# A nanobody against a HicB-like antitoxin, mutation by mutation

Let's begin with a glutamate. It sits on a strand of our target, a HicB-like antitoxin domain-containing protein from bacterial candidate phyla, and all three CDR loops of our nanobody reach it. Every structure and outcome here comes from computation, not from experiment.

The target: MALAKKYHKIYKYIAVFEPDKEIGGYTVTIPELPGCISEGDTFEDALVNIKEAAELYMEVMKDKIKESSSATSPILVAPIEIKV

The starting nanobody: QVQLQESGGGLVQPGGSLRLSCAASGFTFRPRQMSWVRQAPGEGREWVSYINRSGGLTYYADSVKGRFTIARDNVKNTLYLLMDSLKSDDTAVYYCARVDTGVVVIGNVEIYDVWGQGTQVTVSS

Folding the sequences together gives this model.
Amino acid sequence: MALAKKYHKIYKYIAVFEPDKEIGGYTVTIPELPGCISEGDTFEDALVNIKEAAELYMEVMKDKIKESSSATSPILVAPIEIKV
Amino acid sequence: QVQLQESGGGLVQPGGSLRLSCAASGFTFRPRQMSWVRQAPGEGREWVSYINRSGGLTYYADSVKGRFTIARDNVKNTLYLLMDSLKSDDTAVYYCARVDTGVVVIGNVEIYDVWGQGTQVTVSS
């Protein structure tokens, strides 16, 4: 009888994708994880890479990371319009 | 293959300035994410600064913020570190390093696949 899949602690973060118009692809950062960065030639590659970077970040920094699972005030990202 | 060669190190008094260069050679078709990493005597390697492929995104260790500037010239395949207001604590061998893949965790030195030989910076009175 297989045991139920182990329960995992899920972390949710906002990733910021900055396209590079000269070289192509994206540089990706996670504001809540300073120093977690990825690049990829496509959005999909950069997305895969930032997930890997975040997982490595958690492995390297786990002794220094405070538990941030209390989602009391998530980061908000919103477009704005201005008239010039 | 790809080789990195640092230059521009030397002996300097506290408060002085140096400009480090890192020349890339070999079969390089695209700019890569790069960092400067330093190692003081008897210590581990310490990340100093990062720059992305285009040069549009840079990061600095807190210990060098406001004093050091990373820059790149993708036409010449050259990376720079402009070092101002040098302190004795900046004494180290400085390496340029190329990120292996698109995955970066600042401070993790295992993300680099190519390292230069290093250039010595000595700040003493």

We number each chain sequentially, without an antibody scheme, so our glutamate is Glu39. CDR1 and CDR2 face it and the target's nearby Asp20 and Asp41. CDR3 pairs with the target's backbone at Gly35, Ile37 and Glu39, and turns side chains toward a helix carrying Leu56.

## Step 1: I111L

We start in CDR3 with I111L, which ranks better and becomes the reference, the design to beat and build on. Isoleucine only grazes target Leu56, while leucine rests against it. Moving the branch outward probably suits this hydrophobic spot, though binder Arg32 and Gln33 also gain polar contacts.

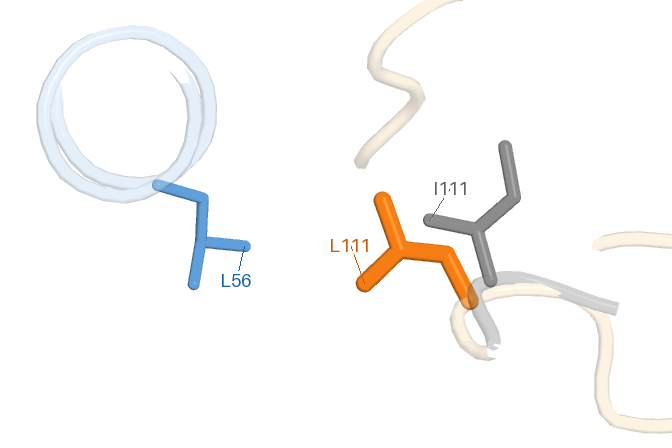
I111L beside target Leu56, with the old side chain gray, the new one orange and the target blue. Only one of the repeated predictions is pictured each time, with dashes for its possible hydrogen bonds; the text goes by what most predictions agree on, which may be fewer bonds.

## Step 2: V103W and N108L

With V103W and N108L, the design ranks better, and we keep both. Binder Val103 already meets target Asn49, Glu52 and Ala53; tryptophan extends that to Ser38 and Leu56. Binder Leu108 also reaches Leu56, where asparagine has no lasting partner. Covering more of the helix likely helps, but we cannot divide the credit.

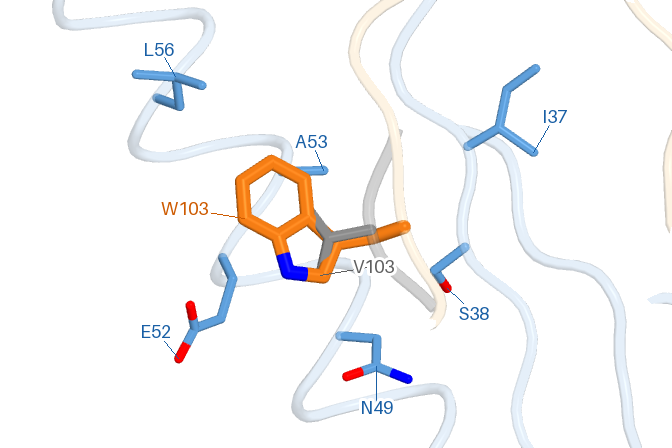
V103W among target Ser38, Asn49, Glu52, Ala53 and Leu56.

## Step 3: R32S, I106L and G107P

Together, R32S, I106L and G107P rank better and enter the reference. The contacts explain little. In the binder, position 32 has no stable partner before or after, Leu106 holds target Gly35 and Ile37 as isoleucine does, and Pro107 just brushes target Met61. Proline may stiffen CDR3, but that is conjecture.

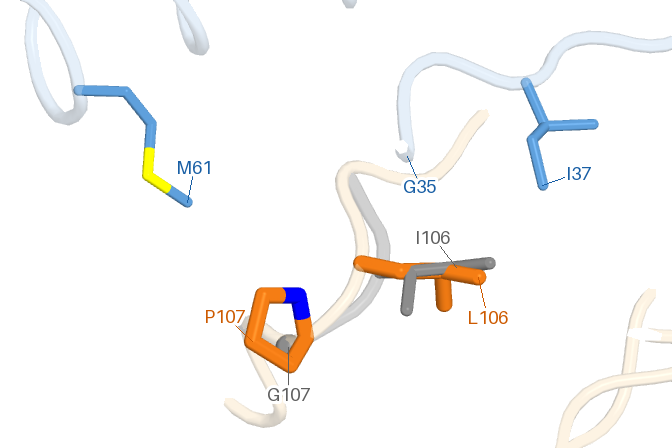
I106L and G107P with target Gly35, Ile37 and Met61.

## Step 4: L106T

On its own, L106T ranks worse, so leucine stays. Threonine preserves the backbone hydrogen bond with target Gly35 but loses Ile37, and binder Arg53 loses its salt bridge to Glu39. A short, polar side chain seems a poor partner for the target's isoleucine.

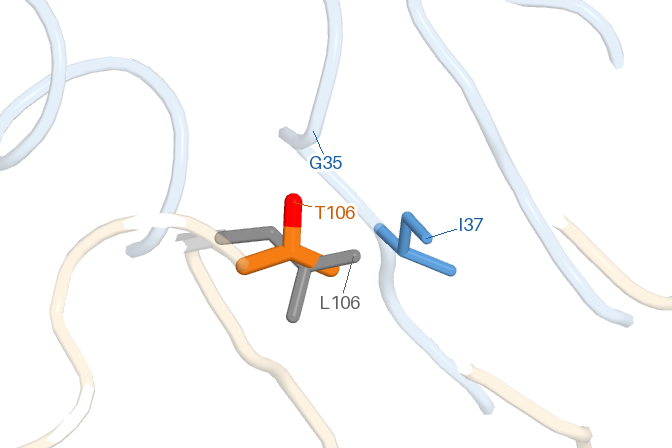
L106T next to target Gly35 and Ile37.

## Step 5: Y50G and G102L

Next come Y50G and G102L, which rank far worse and are discarded. Removing the CDR2 tyrosine takes a ring off target Ile37. Binder Leu102 keeps the backbone bond with Glu39 but gains no contact for its bulk. A cavity, crowding, or both could be responsible.

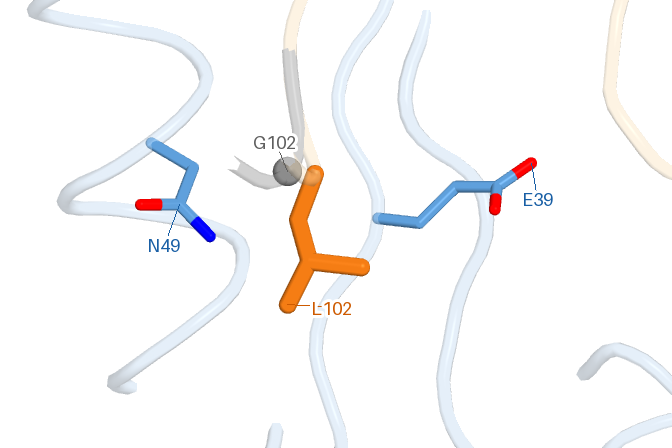
G102L near target Glu39 and Asn49.

## Step 6: R30N, R53K and V104M

The combination of R30N, R53K and V104M ranks worse, and the reference stands. Binder Asn30 gives up the salt bridge to target Asp41. Binder Lys53 still touches Glu39, but lacks arginine's salt bridges to Glu39 and Asp41 and its hydrogen bonds to the target's Gly24 and Gly40 backbone. Charge alone apparently cannot reproduce that network. Binder Met104 also loses packing against target Ile37, so the blame may be shared.

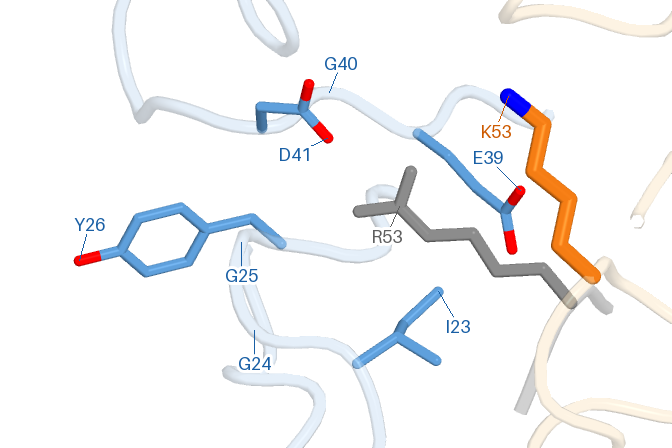
R53K amid target Ile23, Gly24, Glu39, Gly40 and Asp41.

## Step 7: Q33H, G102L and P107V

Q33H, G102L and P107V rank far worse, and we keep none. Each new residue retains its predecessor's contacts. Elsewhere, binder Arg53 lets go of target Gly24 and Gly40, and binder Val105 leaves target Leu56. G102L is shared with step 5, suggesting that bulk there displaces its neighbors, though neither step isolates it.

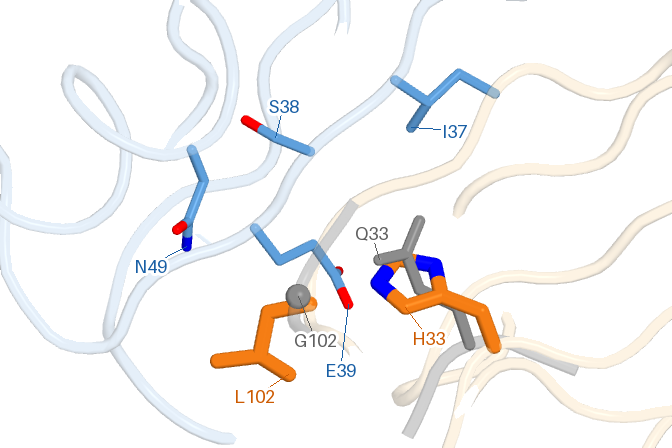
G102L and Q33H with target Ile37, Ser38, Glu39 and Asn49.

## Step 8: Q33R, N52K and V105A

A design carrying Q33R, N52K and V105A ranks far worse and is set aside. Its placement on the target is too uncertain for us to read contacts. In the reference, binder Gln33 and Asn52 both lie against Glu39, so longer, positive replacements might crowd and repel each other. Alanine would also offer the helix less surface than valine.

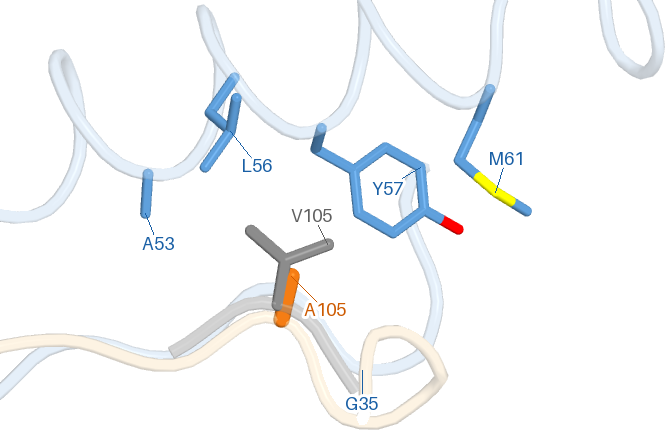
V105A with target Ala53, Leu56, Tyr57 and Met61.

## Step 9: V104M and L106T

When V104M is paired with L106T, the result ranks worse, and neither is retained. Both residues maintain their backbone hydrogen bonds, yet both side chains come off target Ile37. Backbone pairing seems insufficient by itself. Since L106T alone also ranks worse, methionine's share is unclear.

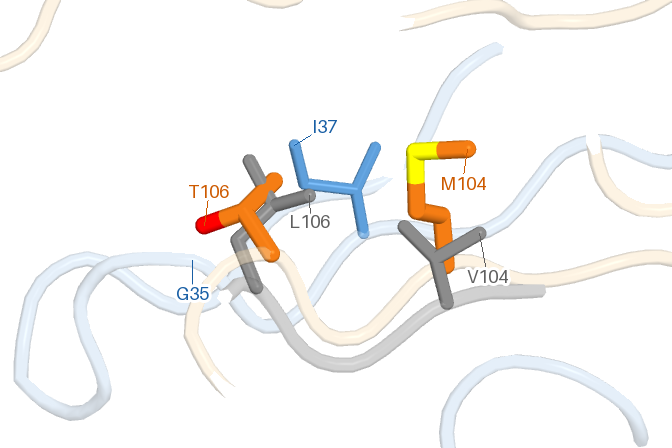
L106T and V104M beside target Gly35 and Ile37.

## Step 10: N52Y

In CDR2, N52Y ranks worse, leaving the reference unchanged. Asparagine hydrogen-bonds to target Thr27 and Glu39. Tyrosine keeps the Thr27 bond and trades the other for one to the backbone of target Tyr26. Next door, binder Arg53 loses hydrogen bonds to Glu39 and Gly40, so the ring may be nudging the loop aside.

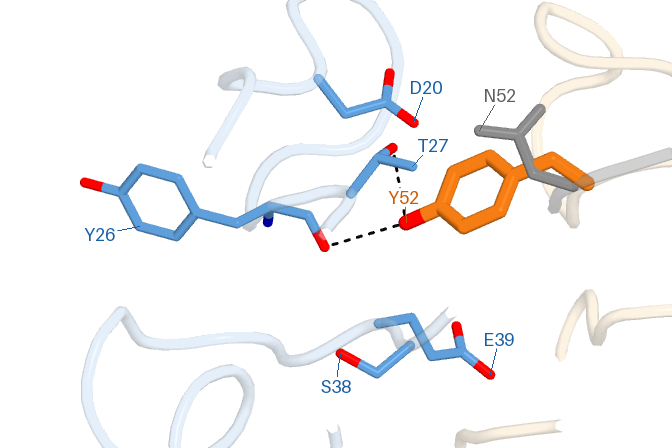
N52Y among target Asp20, Tyr26, Thr27 and Glu39.

## Step 11: N52S

At the same position, N52S ranks about the same as the reference, which keeps asparagine. Serine forfeits the hydrogen bonds to target Thr27 and Glu39 and only skims the latter. Those bonds may be worth little, perhaps because water can replace them. Fitting the space seems to matter more.

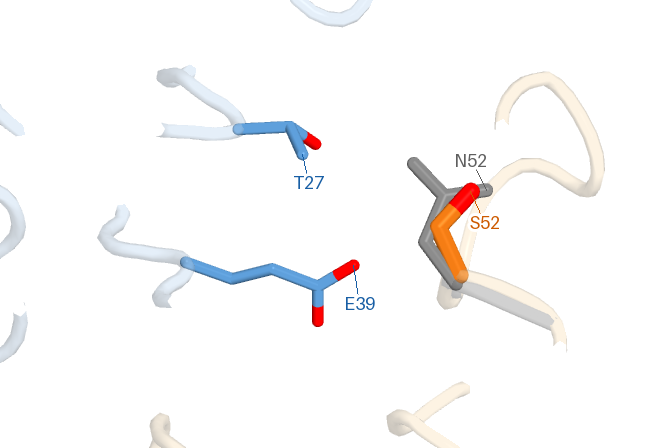
N52S near target Thr27 and Glu39.

## Step 12: Q33M, N52S and V105I

Q33M, N52S and V105I leave the ranking essentially level and are not adopted. Binder Met33 spreads from target Glu39 onto Ile37 and Ser38, while serine again sheds asparagine's hydrogen bonds. Binder Ile105 holds target Leu56 and Tyr57 but loses Ala53. Gains and losses may cancel, or each may be small.

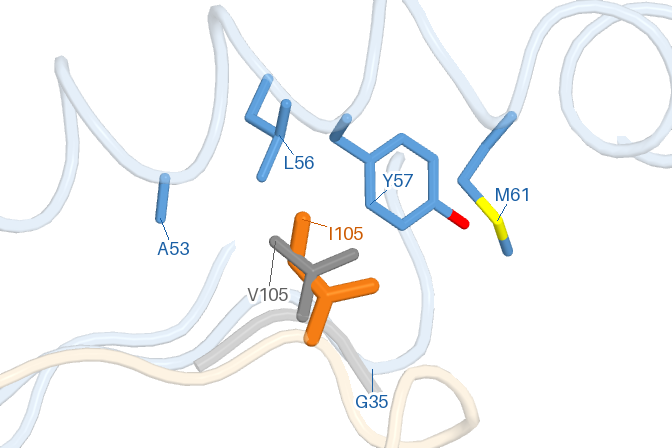
V105I with target Ala53, Leu56, Tyr57 and Met61.

## Step 13: G102I and V105L

Back in CDR3, G102I with V105L ranks far worse, and we drop both. Yet each adds a contact: binder Ile102 with target Asn49, and binder Leu105 with target Cys36. Meanwhile, our Trp103 loses Asn49, and our Asn52 and Arg53 lose hydrogen bonds to Glu39. This fits crowding at position 102, although V105L may contribute.

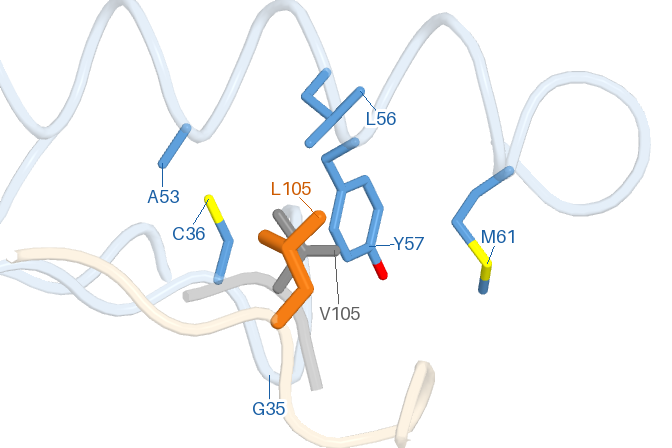
V105L among target Cys36, Ala53, Leu56 and Tyr57.

## Step 14: Q33Y and R53I

With Q33Y and R53I, the design ranks far worse and goes no further. Binder Tyr33 gains target Ile37 and a hydrogen bond to the Glu39 backbone. Binder Ile53, however, keeps only target Ile23 from arginine's whole network. A hydrocarbon cannot satisfy those acidic groups, which is a plausible cause, though tyrosine is not tested alone.

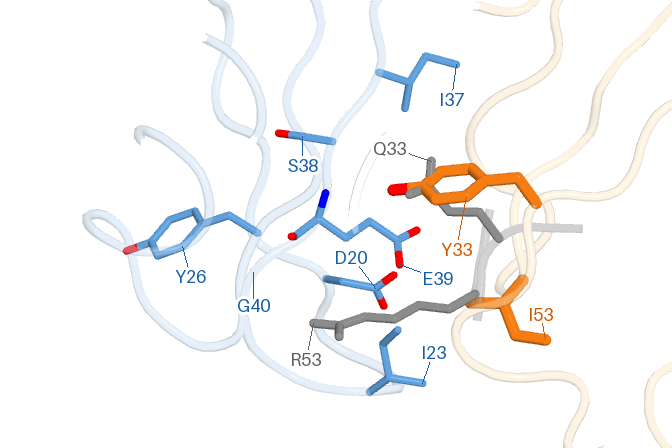
R53I and Q33Y with target Asp20, Ile23, Ile37, Glu39 and Gly40.

## Step 15: N52S and L106I

N52S plus L106I ranks roughly even with the reference, so we stay put. Serine makes only glancing contact with target Thr27, and isoleucine reproduces leucine's contacts with target Gly35 and Ile37. Either isomer seems to serve, hinting that step 3 owes more to its other mutations.

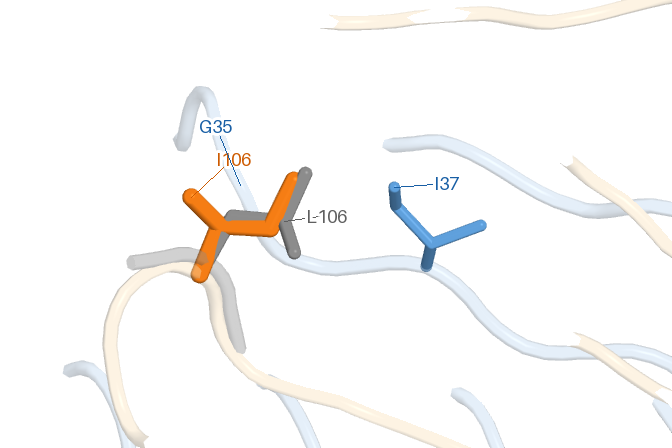
L106I beside target Gly35 and Ile37.

## Step 16: Y59N and V104L

The pair Y59N and V104L ranks worse and is not carried forward. Binder Asn59 loses tyrosine's contact with target Ile37, and binder Leu104 retains only its backbone bond to that residue. Both mutations take hydrophobic cover from the same isoleucine, and either could explain the decline.

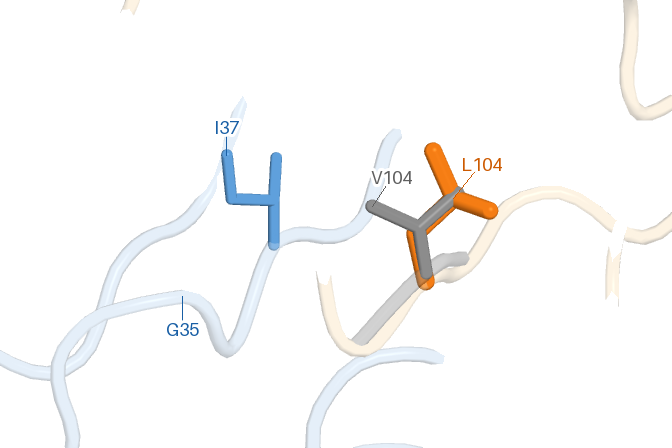
V104L next to target Gly35 and Ile37.

## What this target asks of a binder

The best design is the reference from step 3, carrying R32S, V103W, I106L, G107P, N108L and I111L. It ranks far better than the start, and its interface is predicted with confidence.

Its sequence: QVQLQESGGGLVQPGGSLRLSCAASGFTFRPSQMSWVRQAPGEGREWVSYINRSGGLTYYADSVKGRFTIARDNVKNTLYLLMDSLKSDDTAVYYCARVDTGWVVLPLVELYDVWGQGTQVTVSS

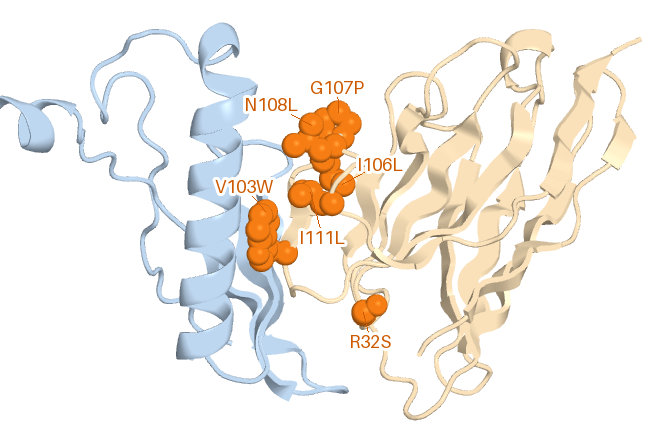
The whole final complex, with the target pale blue, the binder pale orange and side chains that differ from the start as orange spheres.

So what do the predictions favor? They favor a CDR3 whose positions 102, 104 and 106 pair with the target's backbone, with glycine at 102. Every design with a bulky residue there ranks far worse, although each carries other mutations too.

Over the target's helix, they favor broad hydrophobic cover from binder Trp103, Val105, Leu108 and Leu111, all meeting at Leu56. Around target Ile37, the preferred binder residues are Tyr50, Tyr59, a compact valine at 104, and leucine or isoleucine at 106. Designs that surrender packing on Ile37 consistently rank worse.

And that returns us to Glu39. For this acidic patch, the predictions favor binder Arg53 bridging Glu39 and Asp41, supported by Arg30, with a small asparagine or serine at 52. They argue against replacing Arg53, enlarging position 52, or putting threonine at 106. A new contact appears useful only when the rest of the interface can accommodate it.